Substitutions in a minibinder designed against a halobacterial ester cyclase

The surface covered by the binder consisted mostly of loops of the target, an ester cyclase from Halobacteria, with a smaller contribution from its helices. The binder was a largely helical protein of 63 residues. All structures were computed, and every effect on binding described here came from a calculated assessment of the interface rather than from an experiment.

Target sequence: MATTARENKELVRRFIDEANDKHYDRVAELFTADYTRHDPDARVDETGPEPFVEALRRLHEAFPDSEVHIGEIVAEGDLVAFEGTMTGTHEGVFRGLDPTGETIEIPGNAMHRIRDGRIAETWATWNFLLGLQQLGAIDALGE

Starting binder sequence: HKPPSFSEETLKEIAANYFKEMGPLPEEKKKEIMKEIRKFNKAGDLAGMWHYLDQQVKEAKAQ

The predicted pose of the binder on its target:
Amino acid sequence: MATTARENKELVRRFIDEANDKHYDRVAELFTADYTRHDPDARVDETGPEPFVEALRRLHEAFPDSEVHIGEIVAEGDLVAFEGTMTGTHEGVFRGLDPTGETIEIPGNAMHRIRDGRIAETWATWNFLLGLQQLGAIDALGE
Amino acid sequence: HKPPSFSEETLKEIAANYFKEMGPLPEEKKKEIMKEIRKFNKAGDLAGMWHYLDQQVKEAKAQ
Repeated sequence: MATTARENKELVRRFIDEANDKHYDRVAELFTADYTRHDPDARVDETGPEPFVEALRRLHEAFPDSEVHIGEIVAEGDLVAFEGTMTGTHEGVFRGLDPTGETIEIPGNAMHRIRDGRIAETWATWNFLLGLQQLGAIDALGE
Repeated sequence: HKPPSFSEETLKEIAANYFKEMGPLPEEKKKEIMKEIRKFNKAGDLAGMWHYLDQQVKEAKAQ
């Protein structure tokens, strides 16, 4: 029996809450075993929640106080989409960059497909190029 | 518009951290990787650079 739009939004909010709180085993349980993720900046081809959970751990090693803050969120059918903001302080190695101590505040959005009460597929885009500018690793663009 | 790029110092820092993740490497392999990431950086293709480096880590761990 299909989950409702309200239930699907609650599932995605729970995912974000558990991820922000670093409850990685609980995060993994919210996904289907065949979960796939589409991230234009990372181009990960691996299936299952474990590659994403590992990427999340590495992100939290680089930005120990990182949080995703959901702004607007909508659901229809088996899809949930949100826009939001990712914040954090650069205190560990991030994509080869030694910690700078600077903060990031970058916009992004994600869309999730729900199946059997779990997240089966994600399309996500986060403005990490802006993040690199905020860290001082590259010059500001388009000024 | 300028394409995004890292300074040579920052590229060496990035490479050094990825080399740690790969484990021991021949000096010739390190030079090859540096040459490739400089090409990506000059082109402003930072996503391609990280994809290449992630692939190199996978290959090193599979050996």

Each round altered the binder and compared the result with the reference, meaning the best design up to that point.

Round 1 put phenylalanine in place of Trp50, in the third helix, which had lain against target Arg95 and Leu132 and hydrogen-bonded to the Arg95 backbone. Against the starting design, predicted binding was stronger, and the variant became the reference. Phe50 touched both residues without the hydrogen bond, and binder Leu46 gained contact with target Ile138. The smaller ring may have let the helix settle more favorably.

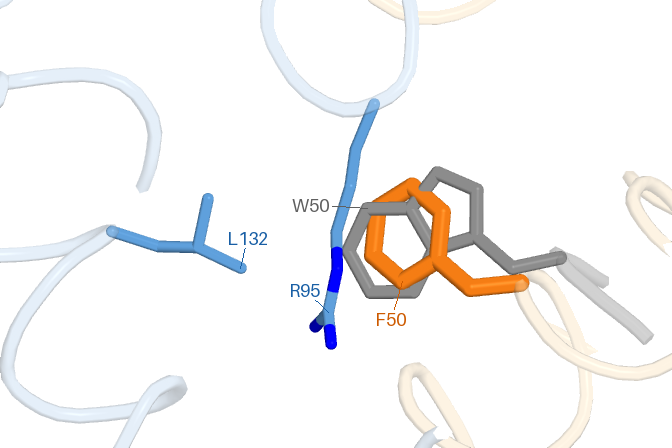
Phenylalanine in place of Trp50 beside target Arg95 and Leu132, with the old side chain gray, the new one orange and target residues blue. Each close-up shows one of several predicted models, with close polar atoms joined by dashes; a bond that most other predictions lack is treated as absent in the text.

Round 2 combined histidine in place of Tyr18, which rested on target Arg95 and Gly96 from the first helix, with isoleucine in place of Asp54, a third-helix residue lacking a consistent target partner. In essence, the pair moved predicted binding in neither direction, and the reference was retained. The binder was modelled in a different pose, with His18 hydrogen-bonded to target Glu72 and Ile54 still unengaged. The tie therefore did not show that histidine could do the tyrosine's job.

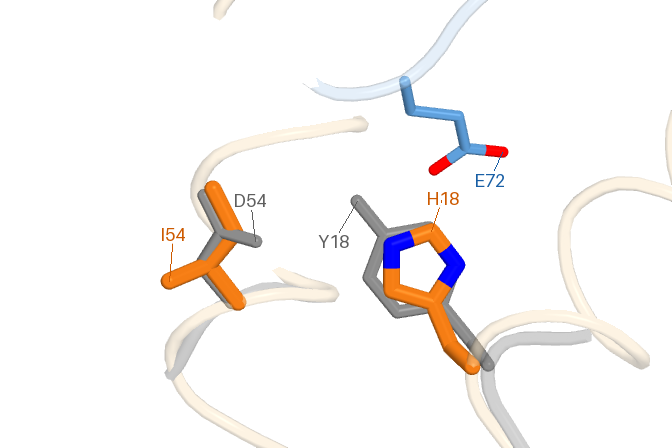
Histidine in place of Tyr18 and isoleucine in place of Asp54, with target Glu72 and the old binder superposed on the new pose.

Round 3 tested isoleucine in place of Asn17, a first-helix residue that touched target Val93 and Gly96 and hydrogen-bonded to Asp98 and the Gly96 backbone. Put simply, the binder was predicted to hold the target less tightly. The variant could not be placed reliably. An isoleucine side chain cannot make an amide's hydrogen bonds, which probably accounted for the loss.

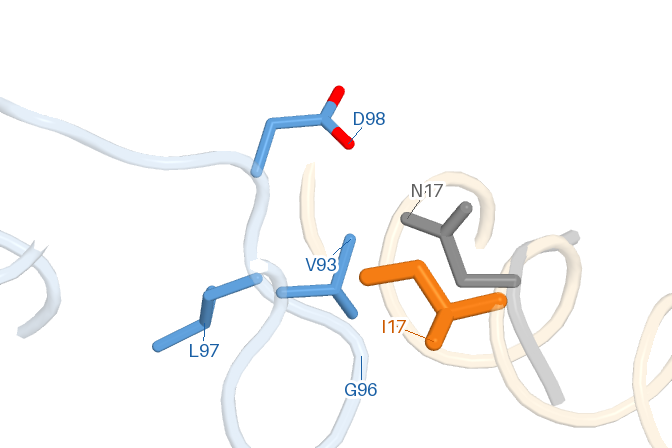
Isoleucine in place of Asn17, superposed on the reference pose beside target Val93, Gly96, Leu97 and Asp98.

Round 4 paired histidine in place of Ile14, which sat against target Gly96 and Leu97 from the first helix, with aspartate in place of Phe50, the neighbor of target Arg95 and Leu132. Introducing both lowered predicted binding sharply. No dependable arrangement of the complex emerged. Two hydrophobic contact residues had become polar at once, a plausible cause, although this round could not apportion the damage.

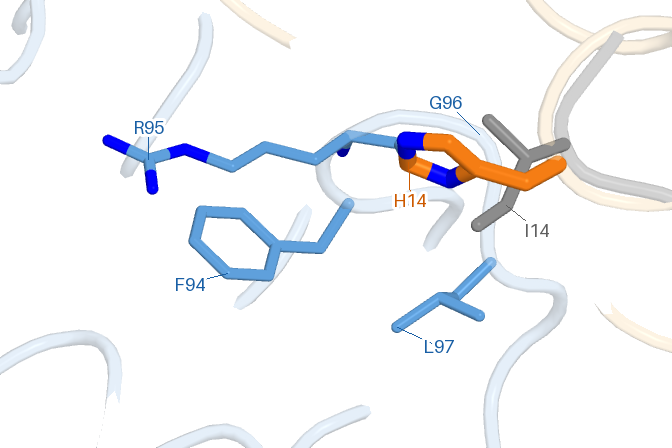
Histidine in place of Ile14, superposed on the reference pose beside target Phe94, Arg95, Gly96 and Leu97.

Round 5 put tyrosine in place of Met22, a first-helix residue with no persistent target contact. The variant's computed affinity appeared far lower than that of the reference, and its position on the target was uncertain. Interface contacts did not explain this, though the bulky ring may have disturbed the binder's own packing.

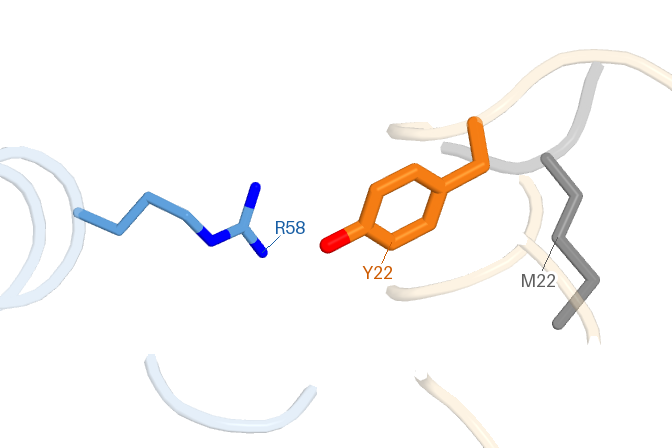
Tyrosine in place of Met22, superposed on the reference pose, with target Arg58.

Round 6 brought glutamine in place of Glu13 and glutamate in place of Gln56. Glu13, in the first helix, had hydrogen-bonded to the backbone of target Asp98 while lying near its negative side chain; Gln56, in the third, had no regular partner. Relative to the reference, predicted binding was much stronger, and both substitutions were carried forward. Gln13 kept the hydrogen bond without the like-charge pairing, and Glu56 remained unengaged. Relief of repulsion was the likeliest explanation, but neither substitution was tested alone.

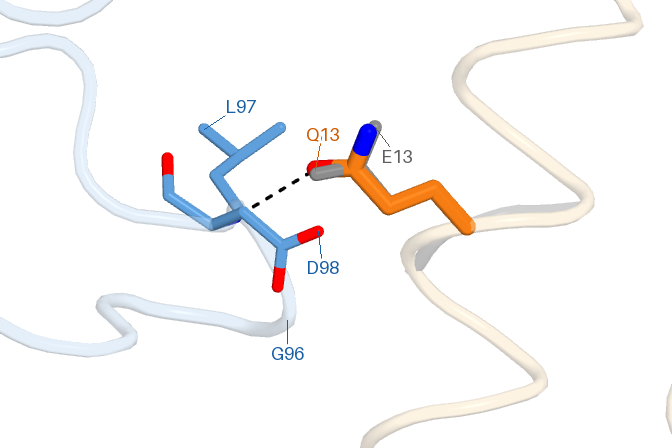
Glutamine in place of Glu13, beside target Gly96, Leu97 and Asp98.

Round 7 tried tryptophan in place of Asn17, the hydrogen-bonding partner of target Gly96 and Asp98. In essence, this pushed predicted binding steeply downward. The modelled binder moved to another pose, where Trp17 hydrogen-bonded to target Glu72 and lay against Val74, Ala81, Phe82 and Glu83. Together with the isoleucine result, this suggested that the original site suited a small polar side chain.

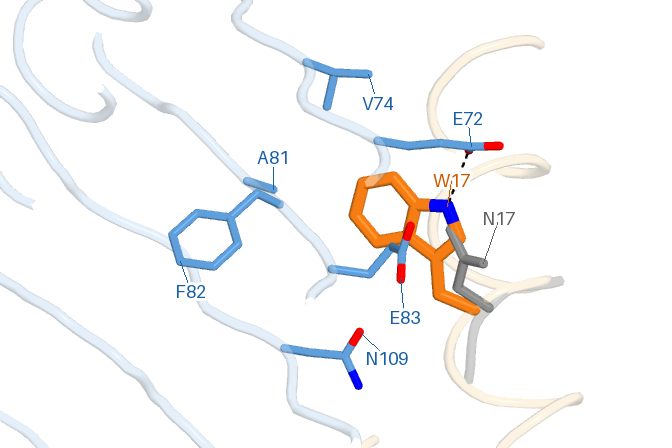
Tryptophan in place of Asn17 near target Glu72, Val74, Ala81, Phe82 and Glu83, with the old binder superposed on the new pose.

Round 8 examined histidine in place of Ile14 by itself, at the contact with target Gly96 and Leu97. In short, the binder was expected to grip the target far less tightly. No trustworthy pose was found, presumably because a flat, polar imidazole was a poor substitute for an aliphatic chain. This substitution could thus have sufficed for the loss in round 4, leaving the effect of binder Asp50 unresolved.

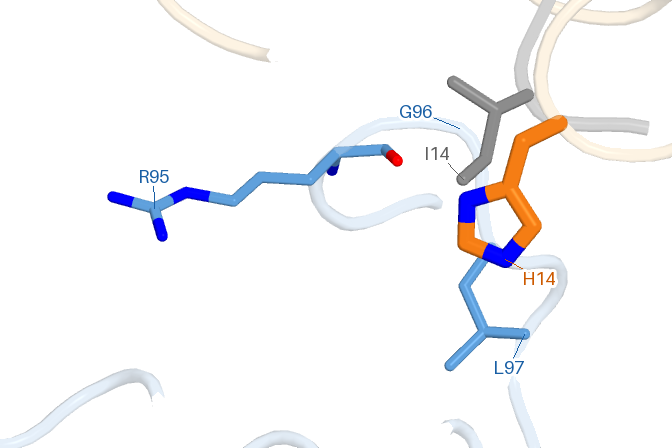
Histidine in place of Ile14, beside target Arg95, Gly96 and Leu97.

Round 9 put methionine in place of Phe6, which reached from the binder's N-terminal loop to target Leu132, Ala137 and Ile138. Introducing it reduced computed binding. Met6 touched the same residues, so the difference may have lain in fit, with a flexible chain covering this hydrophobic patch less well than a rigid ring.

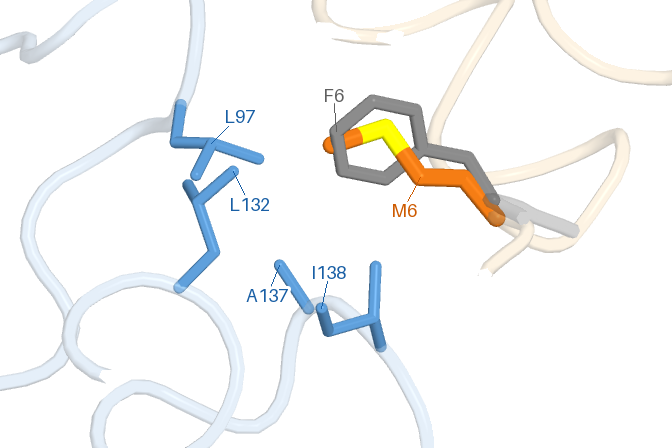
Methionine in place of Phe6, among target Leu97, Leu132, Ala137 and Ile138.

Round 10 combined methionine in place of Ser5, a loop residue that grazed target Ala137 and Ile138, with glutamate in place of Phe50, which in this reference leaned on target Arg95. Predicted affinity appeared to fall far below that of the reference. Met5 stayed peripheral, Glu50 formed a salt bridge with Arg95, and binder Pro4 lost contact with target Leu129. The bridge may not have repaid the cost of removing water from a carboxylate, although a contribution from Met5 could not be excluded.

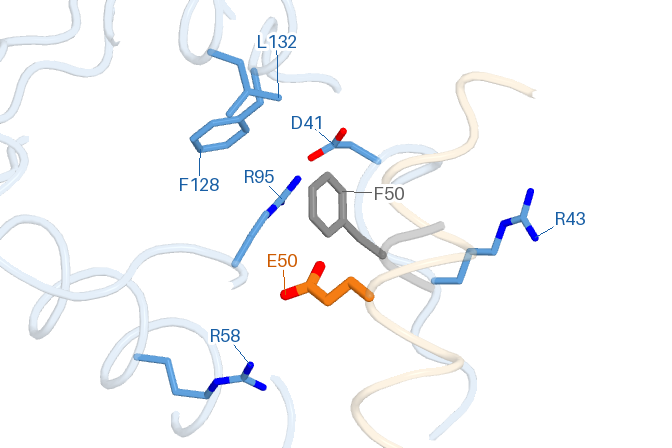
Glutamate in place of Phe50, with target Asp41, Arg43, Arg58, Arg95, Phe128 and Leu132.

Round 11 tested leucine in place of Ile14, against target Gly96 and Leu97. Compared with the reference, modelled binding was weaker. Leu14 kept both partners and binder Phe6 even gained contact with Leu97, so the contacts offered no explanation. Since leucine and histidine both fell short, the site may have favored isoleucine's beta-branched shape as well as its hydrophobicity.

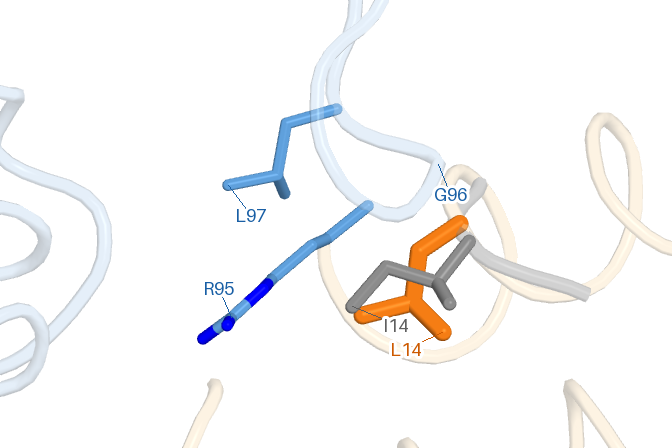
Leucine in place of Ile14, beside target Arg95, Gly96 and Leu97.

Round 12 paired threonine in place of Ser5, at the fringe of target Ala137 and Ile138, with aspartate in place of His51, which met target Arg43 from the third helix. Overall, predicted binding went essentially nowhere, and neither substitution was kept. Thr5 brushed target Ile138 and Asp139, while Asp51 made a salt bridge with Arg43. Surface ion pairs compete with water, which may be why the new one brought no evident gain.

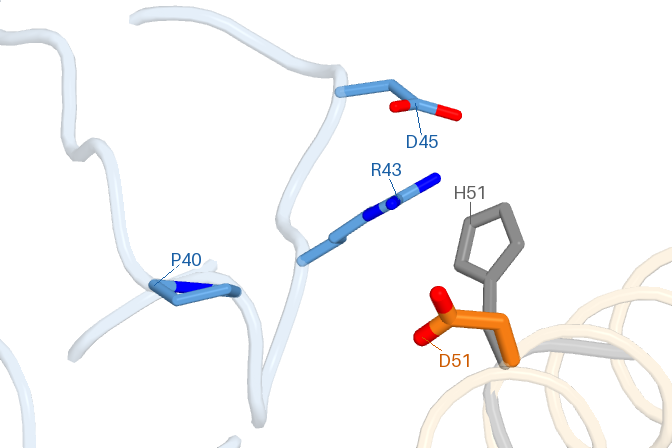
Aspartate in place of His51, beside target Pro40, Arg43 and Asp45.

Round 13 brought glutamine in place of Tyr18, which covered target Arg95 and Gly96, and tyrosine in place of Phe50, which also adjoined Arg95. Put simply, the binder was predicted to attach much less tightly. Gln18 only skimmed its partners, Tyr50 hydrogen-bonded to the Arg95 backbone, and binder Lys61 came near the like-charged target Arg58. Lost aromatic packing at position 18 may have mattered, but the substitutions were not separated. As with Trp50, a hydrogen bond to this backbone did not ensure a better design.

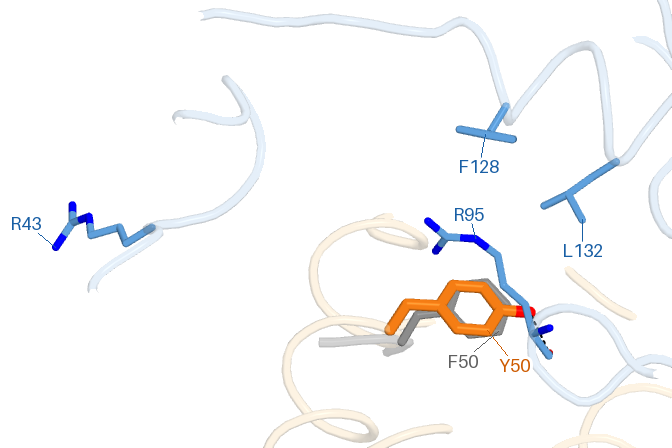
Tyrosine in place of Phe50, with target Arg43, Arg95, Phe128 and Leu132.

Round 14 put leucine in place of Phe6, on the patch formed by target Leu132, Ala137 and Ile138. Introducing it lowered predicted binding. Leu6 retained Ala137 and Ile138 but no longer reached Leu132. As with methionine, hydrophobicity seemed insufficient without the breadth of the ring.

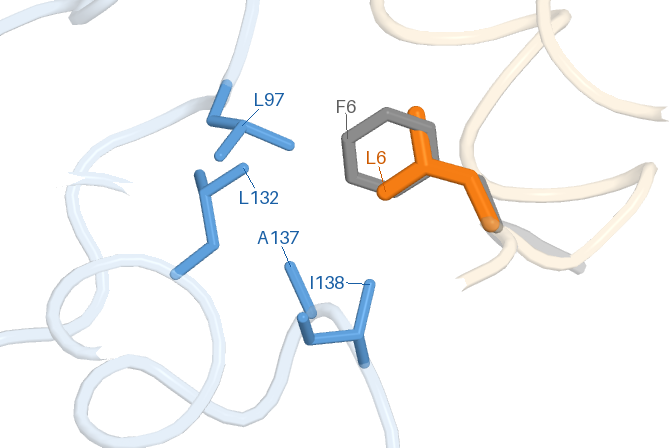
Leucine in place of Phe6, among target Leu97, Leu132, Ala137 and Ile138.

Round 15 tested lysine in place of Glu9, a first-helix residue with no lasting target contact. The variant's computed affinity appeared higher, and it became the reference. Lys9 likewise had no steady partner, so direct contacts did not explain the gain. The target is acidic overall, and the charge reversal may have improved long-range electrostatics.

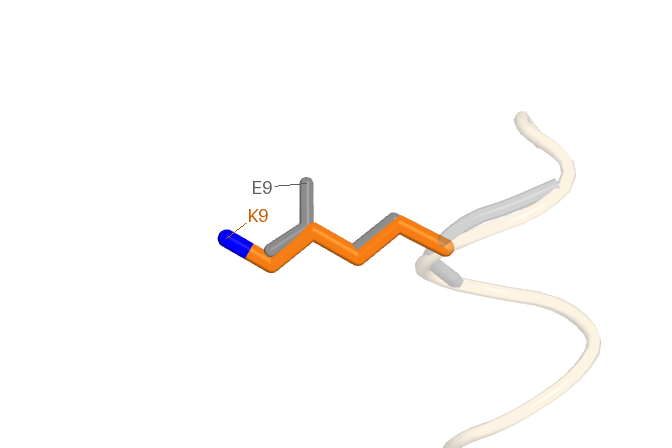
Lysine in place of Glu9, with no target residue near enough to be drawn.

Round 16 put aspartate in place of His1, which lay against target Gly142 at the binder's N terminus. Against the reference, predicted binding was about equivalent, and the substitution was not adopted. Asp1 made only glancing contact with target Glu143. Chain ends are often mobile, which may have muted any repulsion.

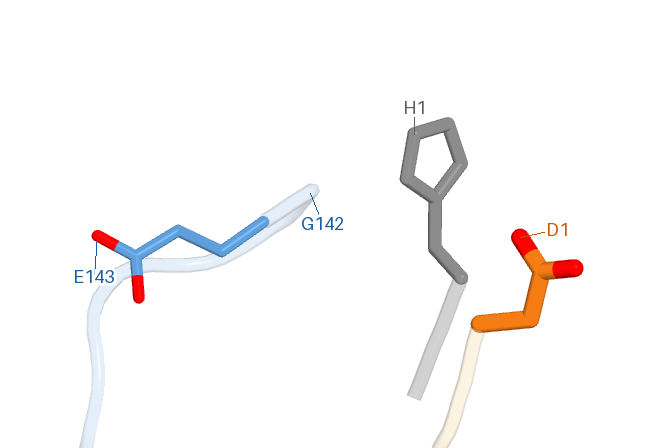
Aspartate in place of His1, beside target Gly142 and Glu143.

Round 17 combined lysine in place of Glu21, the first helix's salt-bridge partner for target Arg58, with alanine in place of Gln55, which lightly touched target Asp45 from the third helix. In essence, the pair drove predicted binding far downward. The complex could not be modelled with confidence. Facing Arg58 with a positive charge was the probable cause, although the alanine's share was unknown.

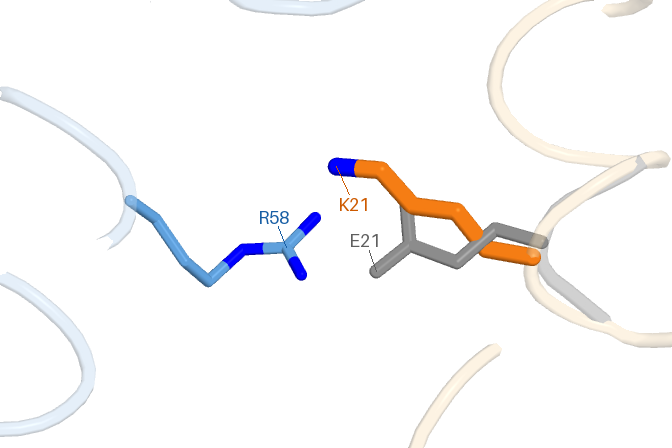
Lysine in place of Glu21, superposed on the reference pose beside target Arg58.

Round 18 tried arginine in place of His1, the neighbor of target Gly142. In short, the binder was expected to hold about as tightly as before, and the reference stood. Arg1 scarcely reached Gly142. Tolerance of either charge suggested that this position contributed little.

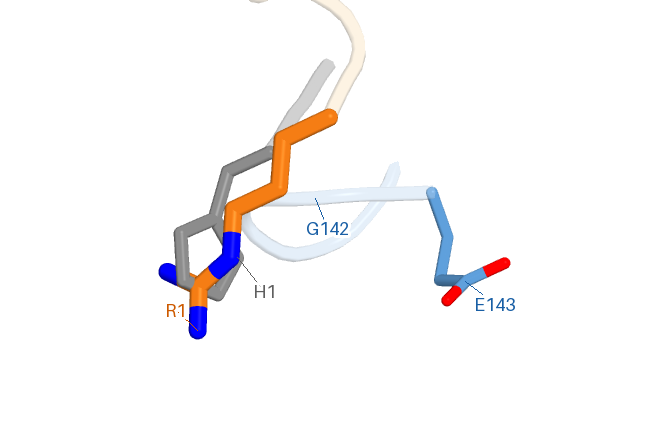
Arginine in place of His1, beside target Gly142 and Glu143.

Round 19 put isoleucine in place of Phe50, alongside target Arg95. Introducing it left predicted binding essentially intact, and phenylalanine was retained. Ile50 also rested on Arg95, suggesting that a moderately sized nonpolar group sufficed here, aromatic or not.

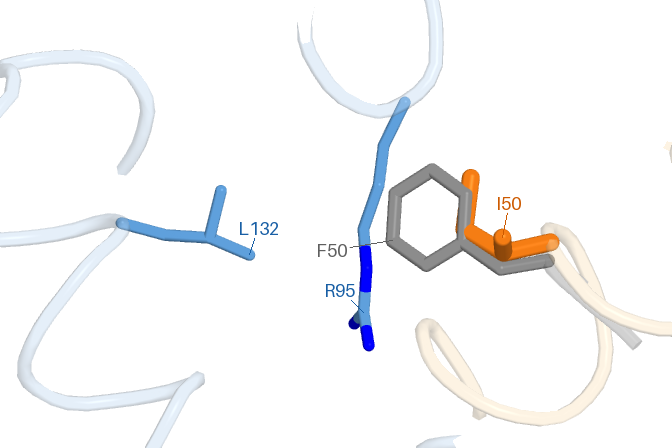
Isoleucine in place of Phe50, beside target Arg95 and Leu132.

The best design overall was that of round 15, which had a confidently modelled interface and much stronger predicted binding than the start. It carried lysine in place of Glu9, glutamine in place of Glu13, phenylalanine in place of Trp50 and glutamate in place of Gln56.

Final binder sequence: HKPPSFSEKTLKQIAANYFKEMGPLPEEKKKEIMKEIRKFNKAGDLAGMFHYLDQEVKEAKAQ

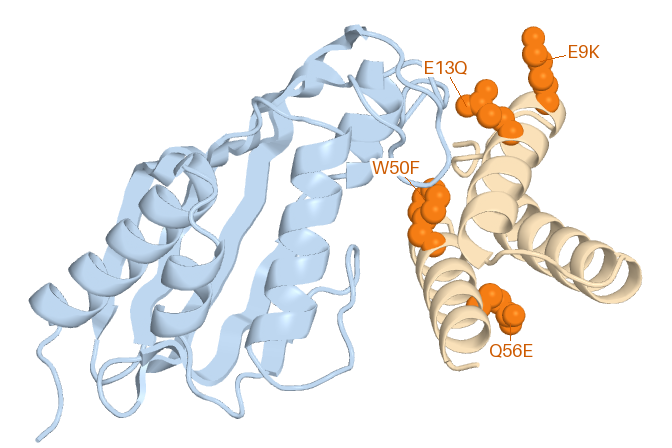
The final complex, with the target pale blue, the binder pale orange and side chains that differ from the start as orange spheres.

Taken together, the predictions favored a first helix closely matched to the target loop from Val93 to Asp98. On the binder, this meant isoleucine at position 14 and the small, hydrogen-bonding asparagine at 17. Paired substitutions gave less certain support to neutral glutamine at 13, tyrosine at 18, and glutamate at 21 opposite target Arg58. Elsewhere, the predictions favored phenylalanine at binder position 6, over target Leu132, Ala137 and Ile138, and phenylalanine or isoleucine at 50, against target Arg95. Lysine was preferred to glutamate at binder position 9, whereas position 1 was permissive.

The predictions disfavored even conservative replacements at binder positions 6 and 14, hydrophobic residues at 17 and tyrosine at 22. They probably also disfavored acidic residues at 50 and like charges facing target Asp98 or Arg58. Added salt bridges and hydrogen bonds did not in themselves signal better predicted binding, so preserving well-fitted nonpolar contacts appeared the safer course.